# Design notebook: a minibinder for a winged helix-turn-helix regulator

The target is a winged helix-turn-helix transcriptional regulator from a Gemmatimonadales bacterium.

Target sequence: MRRRFDPSYVTVAAHVLGVLSHETRLKLVLALTQGPASVSELCEYLGLPQSNVSHHLGILRGASLVADTRDGHFVFYHLDLSAWRLLGDGFFDQLLGGEDEVVLQNVLIRRTRPPAARRSTARAGGRR

Starting binder, the first working design: MPFVIEKKPPGITAAEIVQDIKDEYLRRVREALDDGDDEALERLTQPGPFVFDLIYAILEAQQQ

Predicted starting complex, target first:
Amino acid sequence: MRRRFDPSYVTVAAHVLGVLSHETRLKLVLALTQGPASVSELCEYLGLPQSNVSHHLGILRGASLVADTRDGHFVFYHLDLSAWRLLGDGFFDQLLGGEDEVVLQNVLIRRTRPPAARRSTARAGGRR
Amino acid sequence: MPFVIEKKPPGITAAEIVQDIKDEYLRRVREALDDGDDEALERLTQPGPFVFDLIYAILEAQQQ
């Protein structure tokens, strides 16, 4: 396999993006970054019925983005860390390379300007 | 977090945001293939951090 191109990665990336194309599933993933949670806890956090939360957890589990652990009488969901090792921070740099902005059909994606460097708090145009 | 998503119409759903991004990802892969841009192909297909900056930016865009 050449290291320059892996078509299986494109398929996986497109599939994960498709799974994440729902607001409830995005919120579930974000909640689980804070630690494992039961379905009841996720329902309370999101303000959603259990049938809705369970449905979306099933989709996330089927995509291997979350897993459940049984501890006697309780079931807790958590991020599947093996999948999320591939899916950490840095997506926009991977997508855009060195570009700072892209205009899409429904959104604009742009790089925020970083805060001024620590040693220069008032750097309106002055640089040494 | 170096990137933000700004919604053009105010009623854009998370699904529409992610669909735009999925379409752009696939467009860039196809363009890099068509142009023989091996550097872009390697960047676009190299395993690594992928999703948390995206998820956070989408949820921030949906909040206001």
């Amino acid at each position: 396999m050449r290291r320059r191109f892996d078509p299986s990665y494109v398929t996986v990336a497109a599939h994960v993006l498709g799974v994440l194309s729902h607001e409830t599933r995005l919120k579930l993933v974000l909640a689980l970054t804070q630690g494992p949670a039961s379905v009841s806890e996720l329902c309370e956090y999101l303000g959603l019925p259990q049938s809705n939360v369970s449905h979306h957890l099933g989709i996330l589990r089927g995509a291997s983005l979350v897993a459940d652990t049984r501890d006697g009488h309780f079931v807790f969901y958590h991020l599947d860390l093996s999948a999320w090792r591939l899916l950490g921070d840095g997506f926009f740099d991977q997508l855009l390379g060195g570009e700072d902005e892209v205009v899409l059909q429904n959104v604009l994606i742009r790089r925020t300007r970083p805060p001024a460097a620590r040693r220069s708090t008032a750097r309106a145009g002055g640089r040494r | 977090m170096p990137f933000v998503i700004e919604k053009k119409p105010p009623g854009i759903t998370a699904a529409e945001i992610v669909q735009d991004i999925k379409d752009e990802y696939l467009r860039r892969v196809r363009e890099a293939l068509d142009d023989g841009d091996d550097e872009a192909l390697e960047r676009l297909t190299q395993p690594g951090p992928f999703v948390f900056d995206l998820i956070y930016a989408i949820l921030e865009a949906q909040q206001q």

The structures here were modelled and every binding outcome was predicted from those modelled complexes; nothing was measured.

## 1. Glu6Ala/Leu44Tyr

Glu6, in the binder's first strand, paired backbone to backbone with the target's Leu108 and formed a salt bridge with its Arg110. Leu44, in helix 2, lay against the target's Leu95.

The short version for Glu6Ala/Leu44Tyr: likely much worse binding. The working design stayed as it was. The variant's complex could not be modelled with confidence, so there were no new contacts to read. Alanine has no charge to offer Arg110, which may be part of the cause, but the two edits were not separated.

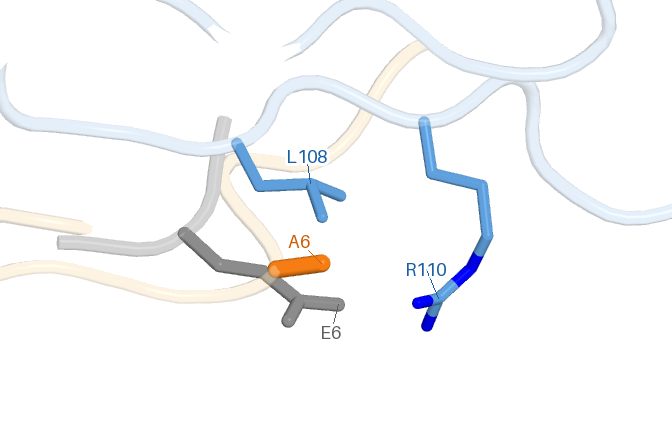
Close-up of Glu6Ala, with the old side chain in gray, the new one in orange and the target's Leu108 and Arg110 in blue. These views use one predicted model apiece and draw its polar contacts as dashes; some don't hold up in repeat predictions, and the text doesn't count them.

## 2. Ile21Leu/Leu33Tyr

Both residues sat in helix 1. Ile21 touched the target's Phe91 and Ile109, and Leu33 touched its Phe5.

If I had to sum up Ile21Leu/Leu33Tyr in a word, it would be neutral, as predicted. Neither edit was kept. Leu21 and Tyr33 met the same target residues as their predecessors, which probably explains the small effect: one greasy side chain replaced another at 21, and tyrosine still offered a broad surface to Phe5.

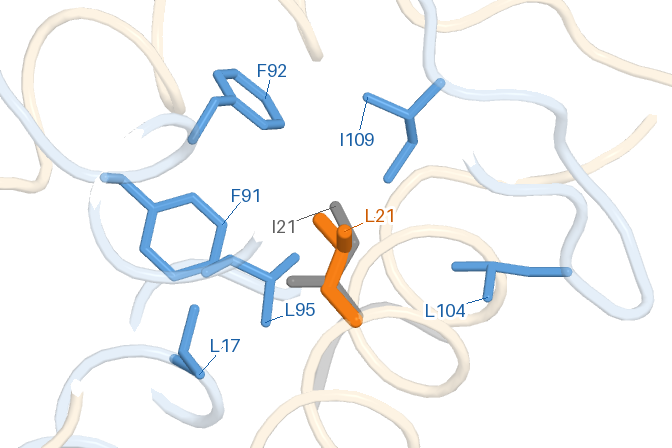
Close-up of Ile21Leu with the target's Leu17, Phe91, Phe92, Leu95, Leu104 and Ile109.

## 3. Pro9Tyr/Ile55Val

Pro9, in a loop, rested on the target's Asn106. Ile55, in helix 3, reached the target's Leu20, Leu26, Val29 and Trp84.

Given Pro9Tyr/Ile55Val, the model would expect improved binding. Both edits were carried into the working design. Tyr9 held no steady contact, and Val55 kept only Leu26 and Val29. Elsewhere, the binder's Asp20 gained a side-chain hydrogen bond to the backbone of the target's Val107, and Gly48 gained a backbone pairing with Arg85. Those gains may have outweighed the lost contacts, though the share of each edit is unknown.

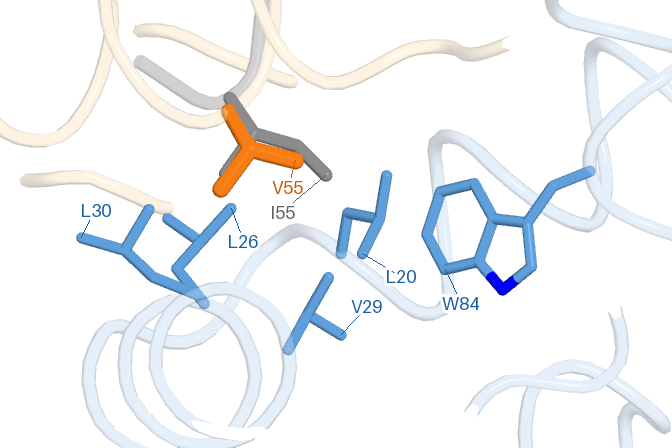
Close-up of Ile55Val with the target's Leu20, Leu26, Val29, Leu30 and Trp84.

## 4. Glu24Met/Gly48Ala

Glu24, in helix 1, lay against the target's Leu104. Gly48, in the loop before helix 3, paired through its backbone with Arg85.

In terms of binding the target, Glu24Met/Gly48Ala presumably made the binder far inferior to the working design, which was retained. Met24 spread over the target's Leu95, Val102 and Leu104, but Ala48 touched Gly88 and lost the pairing with Arg85. That lost hydrogen bond is a plausible contributor; greasy contact at 24 evidently did not make up the difference.

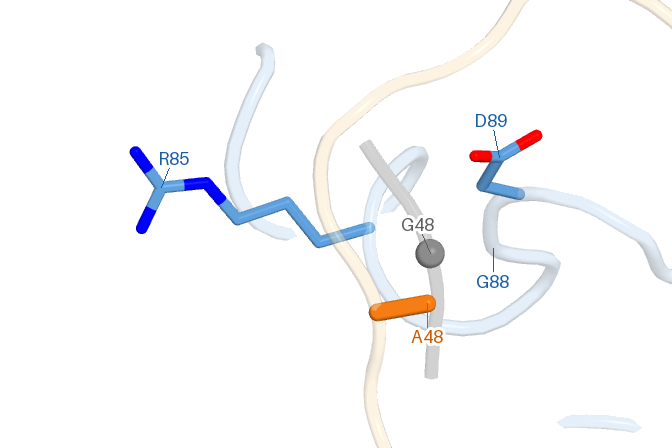
Close-up of Gly48Ala with the target's Arg85, Gly88 and Asp89.

## 5. Lys7Glu/Phe52Ala

Lys7, in strand 1, only grazed the target's Asn106 and Val107. Phe52, in helix 3, pressed on Thr33 and Leu79.

The short version for Lys7Glu/Phe52Ala: likely much worse binding, so neither edit went forward. Glu7 grazed the same two residues, while Ala52 had no steady target contact. The loss of a large aromatic surface at 52 is the likelier reason, although the charge reversal at 7 came with it.

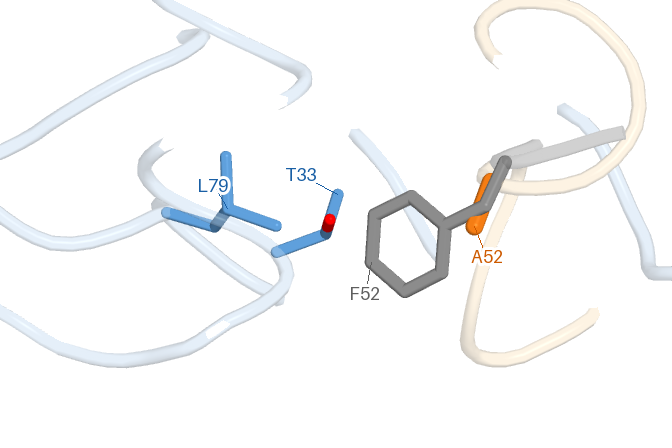
Close-up of Phe52Ala with the target's Thr33 and Leu79.

## 6. Ala15Ile/Leu41Ala

Ala15, in helix 1, touched the target's Ser21. Leu41, in helix 2, covered part of its Phe5.

If I had to sum up Ala15Ile/Leu41Ala in a phrase, it would be much worse, by prediction. The working design did not change. Ile15 still met Ser21, but Ala41 only skimmed Phe5, and neighboring Ala14 lost its contact with the target's Glu23. Alanine's smaller greasy surface at 41 probably hurt; added bulk at 15 may have as well.

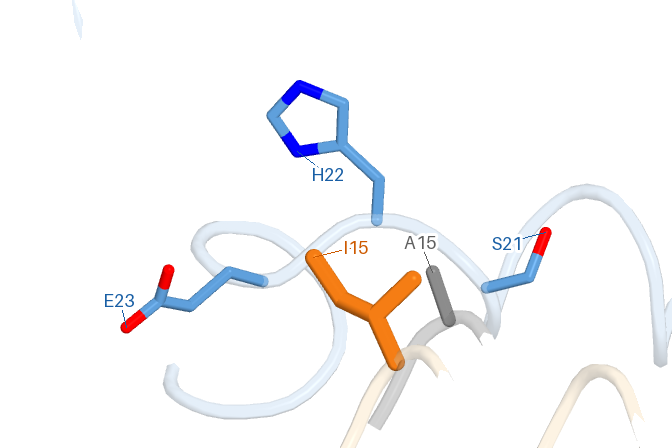
Close-up of Ala15Ile with the target's Ser21, His22 and Glu23.

## 7. Lys8Pro/Arg28Tyr

Lys8, in a loop, made side-chain hydrogen bonds to the backbone of the target's Leu104 and Gln105, and its own backbone paired with Asn106. Arg28, in helix 1, bonded to the backbone of Leu95 and formed a salt bridge with Glu99.

Given Lys8Pro/Arg28Tyr, the model would expect greatly diminished binding, and both edits were dropped. Pro8 still touched Asn106 and Val107 but made none of the hydrogen bonds. Tyr28 bonded to the backbone of Gln94 and Leu95 without the salt bridge. The likely reason is that two positive charges and several polar links disappeared together.

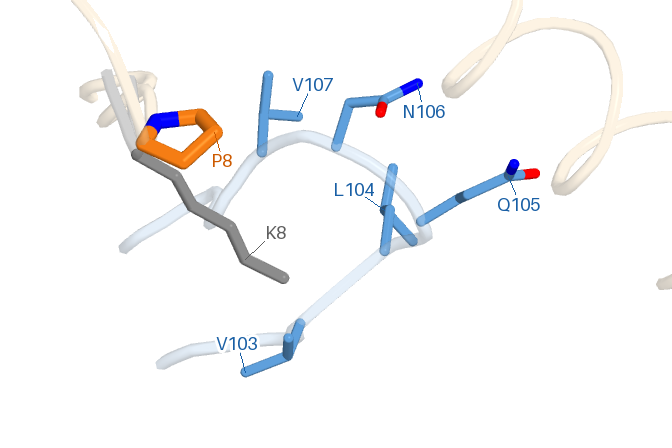
Close-up of Lys8Pro with the target's Val103, Leu104, Gln105, Asn106 and Val107.

## 8. Tyr25Phe/Thr45Leu

Tyr25, in helix 1, touched the target's Val10, Ala13 and Leu95. Thr45, at the end of helix 2, touched Phe5 and Tyr9.

In terms of binding the target, Tyr25Phe/Thr45Leu presumably made the binder inferior to the working design, which stood. Phe25 kept only Leu95, and Leu45 kept only Phe5. Both new side chains were greasier yet held fewer target residues, so loss of the hydroxyl groups may have mattered.

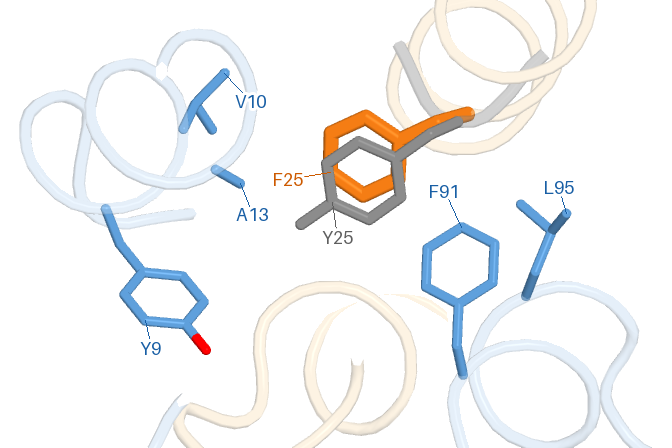
Close-up of Tyr25Phe with the target's Tyr9, Val10, Ala13, Phe91 and Leu95.

## 9. Lys22Gln/Leu41Arg

Lys22, in helix 1, lay along the target's Ala14 and Leu17. Leu41 again covered Phe5.

The short version for Lys22Gln/Leu41Arg: likely worse binding. The edits were set aside. Gln22 gained a side-chain hydrogen bond to the backbone of Ala14 and kept Leu17, while Arg41 touched both Phe5 and the target's Arg3. Placing one positive charge beside another is a reasonable suspect.

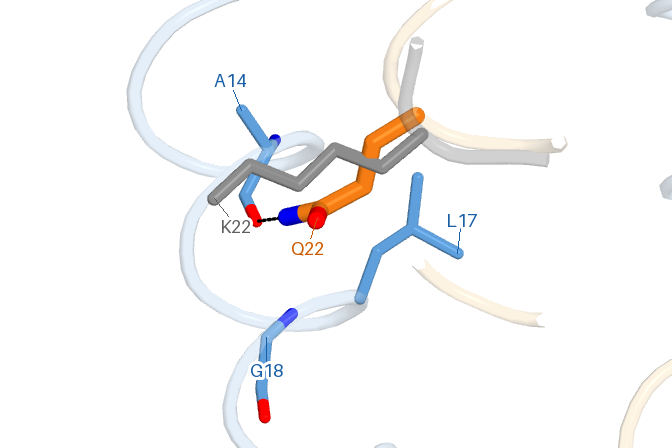
Close-up of Lys22Gln with the target's Ala14, Leu17 and Gly18.

## 10. Lys22Trp/Leu41Phe

The same two positions changed again, from Lys22 on the target's Ala14 and Leu17 and Leu41 on its Phe5.

If I had to sum up Lys22Trp/Leu41Phe in a word, it would be worse, as modelled. The working design was unchanged. Trp22 reached Val10, Ala13, Ala14 and Leu17, and Phe41 met Arg4 and Phe5. Meanwhile the binder's Tyr25 lost Ala13 and its Val29 lost Val10. The larger side chains may have crowded their neighbors, so more contact at the edited positions did not mean a better prediction.

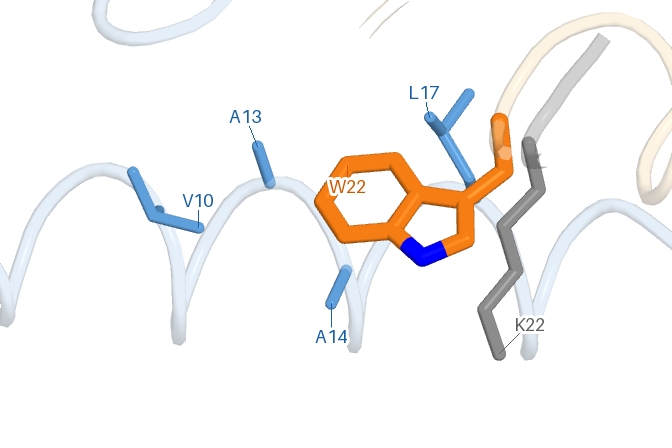
Close-up of Lys22Trp with the target's Val10, Ala13, Ala14 and Leu17.

## 11. Thr45Leu/Pro47Leu

Thr45 touched the target's Phe5 and Tyr9. Pro47, in the following loop, made only light contact with Tyr9, Arg85 and Leu86.

Given Thr45Leu/Pro47Leu, the model would expect much weaker binding, and neither edit was adopted. The binder settled in a shifted position: Leu45 lost steady contact, Leu47 met Phe91 and Gln94, and Val18 let go of the target's Leu17 and Leu20. The two bulkier, greasy side chains perhaps did not fit the original arrangement.

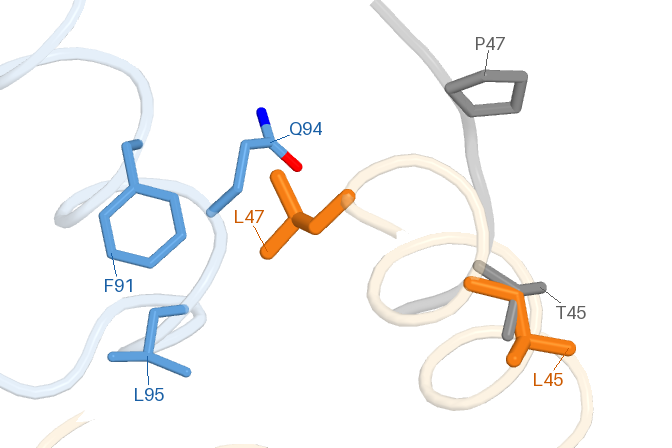
Close-up of Thr45Leu and Pro47Leu, the old binder laid onto the new pose, with the target's Phe91, Gln94 and Leu95.

## 12. Pro2Tyr/Ala14Asn

Pro2, near the binder's start, made two backbone hydrogen bonds to the target's Thr112, one of them backbone to backbone. Ala14, in helix 1, touched Glu23.

In terms of binding the target, Pro2Tyr/Ala14Asn presumably left the binder inferior to the working design, which was kept. Tyr2 held one bond to Thr112 and reached Pro114; Asn14 made only light contact with Ser21 and Leu26. The Gly48 pairing with Arg85 also vanished. Fewer hydrogen bonds offer a likely, if partial, explanation.

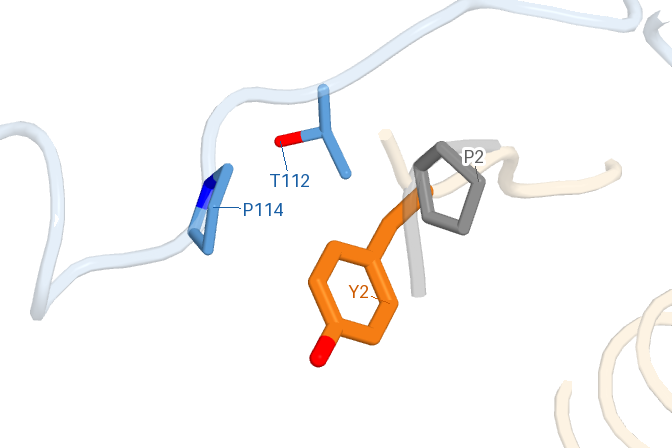
Close-up of Pro2Tyr with the target's Thr112 and Pro114.

## 13. Ala15Val/Pro47Val

Ala15 touched the target's Ser21, and Pro47 grazed Tyr9, Arg85 and Leu86.

The short version for Ala15Val/Pro47Val: likely worse binding, with nothing carried forward. Val15 touched Ser21, His22 and Glu23, whereas Val47 had no steady contact. Backbone hydrogen bonds from Gln46 to the target's Gln94 and from Gly48 to Arg85 were lost. Replacing proline may have loosened this loop, though the extra bulk at 15 is not ruled out.

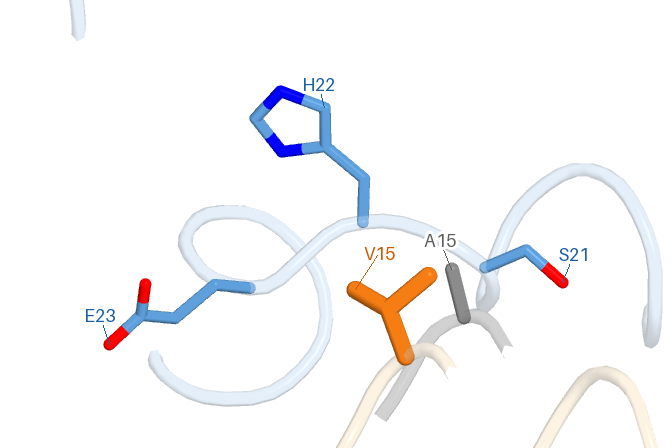
Close-up of Ala15Val with the target's Ser21, His22 and Glu23.

## 14. Ile5Leu/Lys22Glu

Ile5, in strand 1, touched the target's Phe92 and Val107. Lys22 lay on Ala14 and Leu17.

If I had to sum up Ile5Leu/Lys22Glu in a word, it would be worse, again a prediction. Neither edit was retained. Leu5 exchanged Val107 for Ile109, and Glu22 kept both of lysine's neighbors. The charge reversal at 22 could have contributed, but these contacts do not settle the matter.

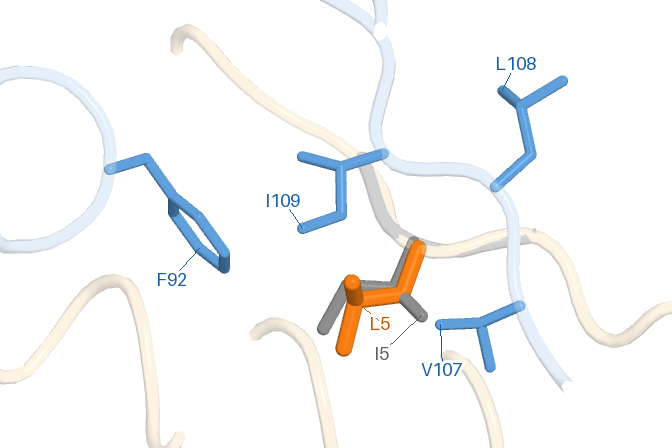
Close-up of Ile5Leu with the target's Phe92, Val107, Leu108 and Ile109.

## 15. Glu6Asp/Leu44Ala

Glu6 held its backbone pairing with the target's Leu108 and its salt bridge with Arg110. Leu44 lightly touched Tyr9, Gln94 and Leu95.

Given Glu6Asp/Leu44Ala, the model would expect severely diminished binding, so the working design remained. Asp6 kept both the pairing and the salt bridge; Ala44 lost its light touch on Leu95. The smaller greasy surface at 44 may have played a part, but the contacts do not explain so large a drop.

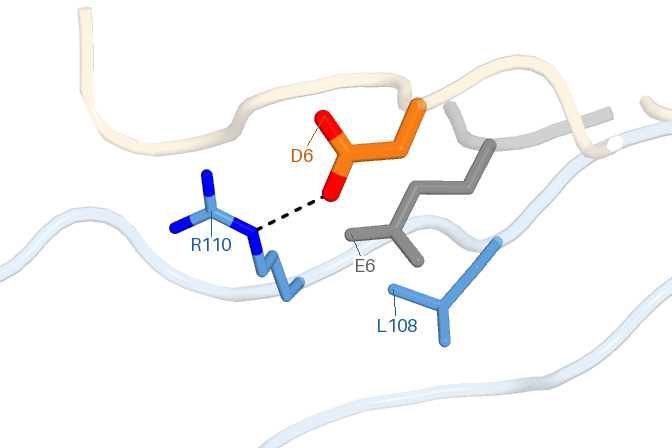
Close-up of Glu6Asp with the target's Leu108 and Arg110.

## 16. Arg43Glu/Ala57Val

Arg43, in helix 2, made side-chain hydrogen bonds to the backbone of the target's Gln94 and Leu95. Ala57, in helix 3, touched Phe92.

In terms of binding the target, Arg43Glu/Ala57Val presumably made the binder inferior to the working design, and both edits were discarded. Glu43 merely brushed Gln94, with no hydrogen bond, while Val57 still met Phe92. Swapping positive for negative charge at 43 is the likelier problem.

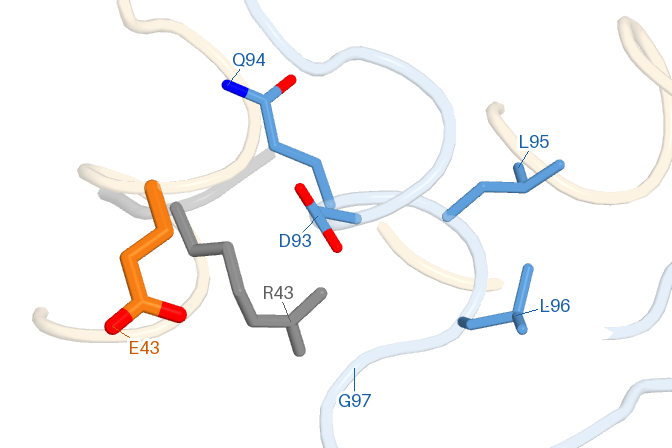
Close-up of Arg43Glu with the target's Asp93, Gln94, Leu95, Leu96 and Gly97.

## 17. Phe50Leu/Ile58Val

Phe50, in the loop leading into helix 3, touched the target's Leu81 and paired through its backbone with Asp89. Ile58, in helix 3, lay on Leu26.

The short version for Phe50Leu/Ile58Val: likely better binding. Both edits joined the working design. Leu50 touched Leu81 and Trp84 but lost the Asp89 pairing; Val58 stayed on Leu26. Smaller greasy side chains may have fitted this surface more comfortably, though the contacts alone, with gains and losses elsewhere, do not prove it.

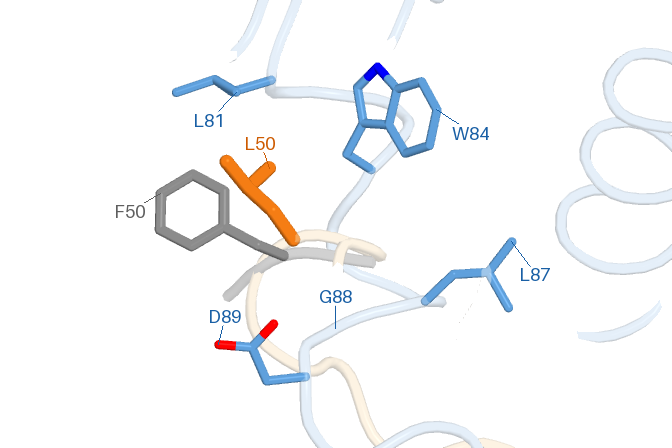
Close-up of Phe50Leu with the target's Leu81, Trp84, Leu87, Gly88 and Asp89.

## 18. Arg43Glu/Pro49Leu

Arg43 now bonded to the target's Gln94 through both its backbone and its side chain. Pro49, in the loop, grazed Trp84, Arg85, Gly88 and Asp89.

If I had to sum up Arg43Glu/Pro49Leu in a phrase, it would be much worse, by prediction. The working design was left alone. Glu43 brushed Gln94 without either hydrogen bond, and Leu49 grazed the same residues as proline had. The lost polar links at 43 are the clearest likely cause, with any effect of Pro49Leu unresolved.

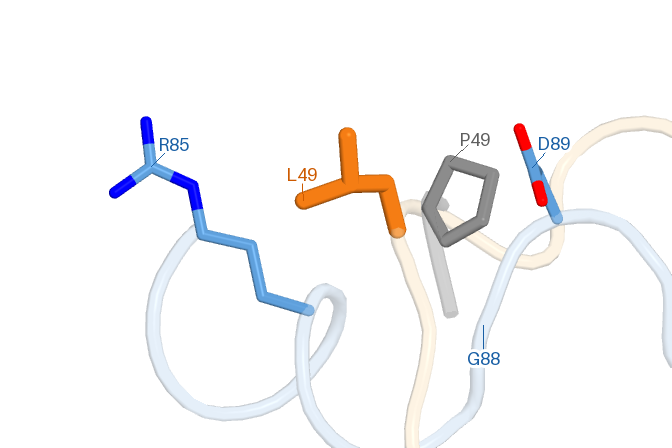
Close-up of Pro49Leu with the target's Arg85, Gly88 and Asp89.

## 19. Leu50Phe/Asp53Gln

Leu50 touched the target's Leu81 and Trp84. Asp53, at the start of helix 3, touched Asp89, Phe91 and Phe92, with side-chain hydrogen bonds to the backbone of the two phenylalanines.

Given Leu50Phe/Asp53Gln, the model would expect diminished binding, and the edits were not kept. Phe50 met the same residues as leucine. Gln53 preserved both hydrogen bonds but lost contact with Asp89 and Phe91. Losing aspartate's charge may have mattered, although the return to phenylalanine at 50 came with it.

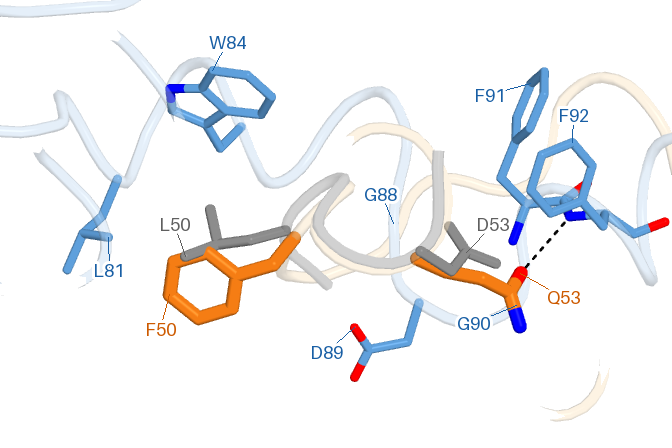
Close-up of Leu50Phe and Asp53Gln with the target's Leu81, Trp84, Gly88, Asp89, Gly90, Phe91 and Phe92.

## The best design

The best design was the working design from Phe50Leu/Ile58Val, which also carried Pro9Tyr/Ile55Val. It was predicted to bind far better than the starting binder, and its interface was modelled with confidence.

Final binder: MPFVIEKKYPGITAAEIVQDIKDEYLRRVREALDDGDDEALERLTQPGPLVFDLVYAVLEAQQQ

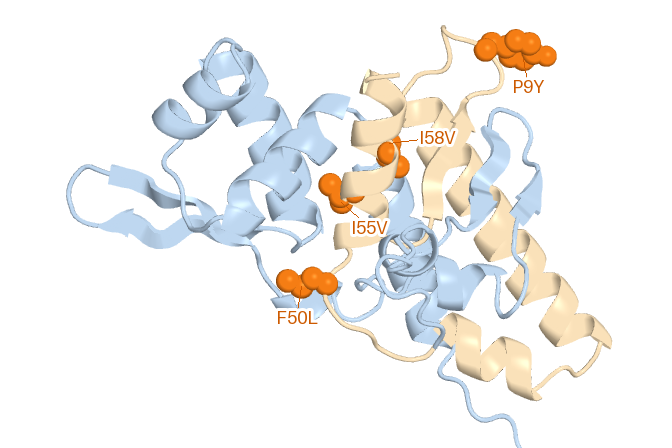
The whole final complex, with the target in pale blue, the binder in pale orange and the side chains that differ from the start as orange spheres.

## What this target wants from a binder

The predictions favor a strand that pairs with the target's edge at Leu108 and Arg110, with Glu6 facing Arg110. Keeping that charge looks necessary but not sufficient, since Glu6Asp kept the salt bridge in a variant that still did much worse. Next to the strand, Lys8 supplies hydrogen bonds that proline did not replace.

On helix 1, the modelled interface uses Tyr25 against a greasy patch and Arg28 beside Glu99. Lysine at 22 outlasted glutamine, tryptophan and glutamate, and alanine at 15 outlasted isoleucine and valine, always with a second edit present. Position 21 seems more forgiving: leucine replaced isoleucine there with little predicted change.

Helix 2 favors leucine at 41, over Phe5, and arginine at 43. Glutamate at 43 came with a loss in both variants that carried it. In the loop that follows, Gly48 and its backbone pairing with Arg85 seem worth protecting, as does proline at 47.

Helix 3 favors a large aromatic at 52, aspartate at 53 and modest greasy side chains at 55 and 58, where valine arrived with both improvements. Leucine at 50 also looks preferable to phenylalanine, though every comparison there included another edit.

What to avoid, on these predictions, is reversing charge at 43, trimming the greasy contacts at 41 and 52, or adding bulk simply to touch more of the target. Tryptophan at 22 gained neighbors and the variant was still predicted to be worse.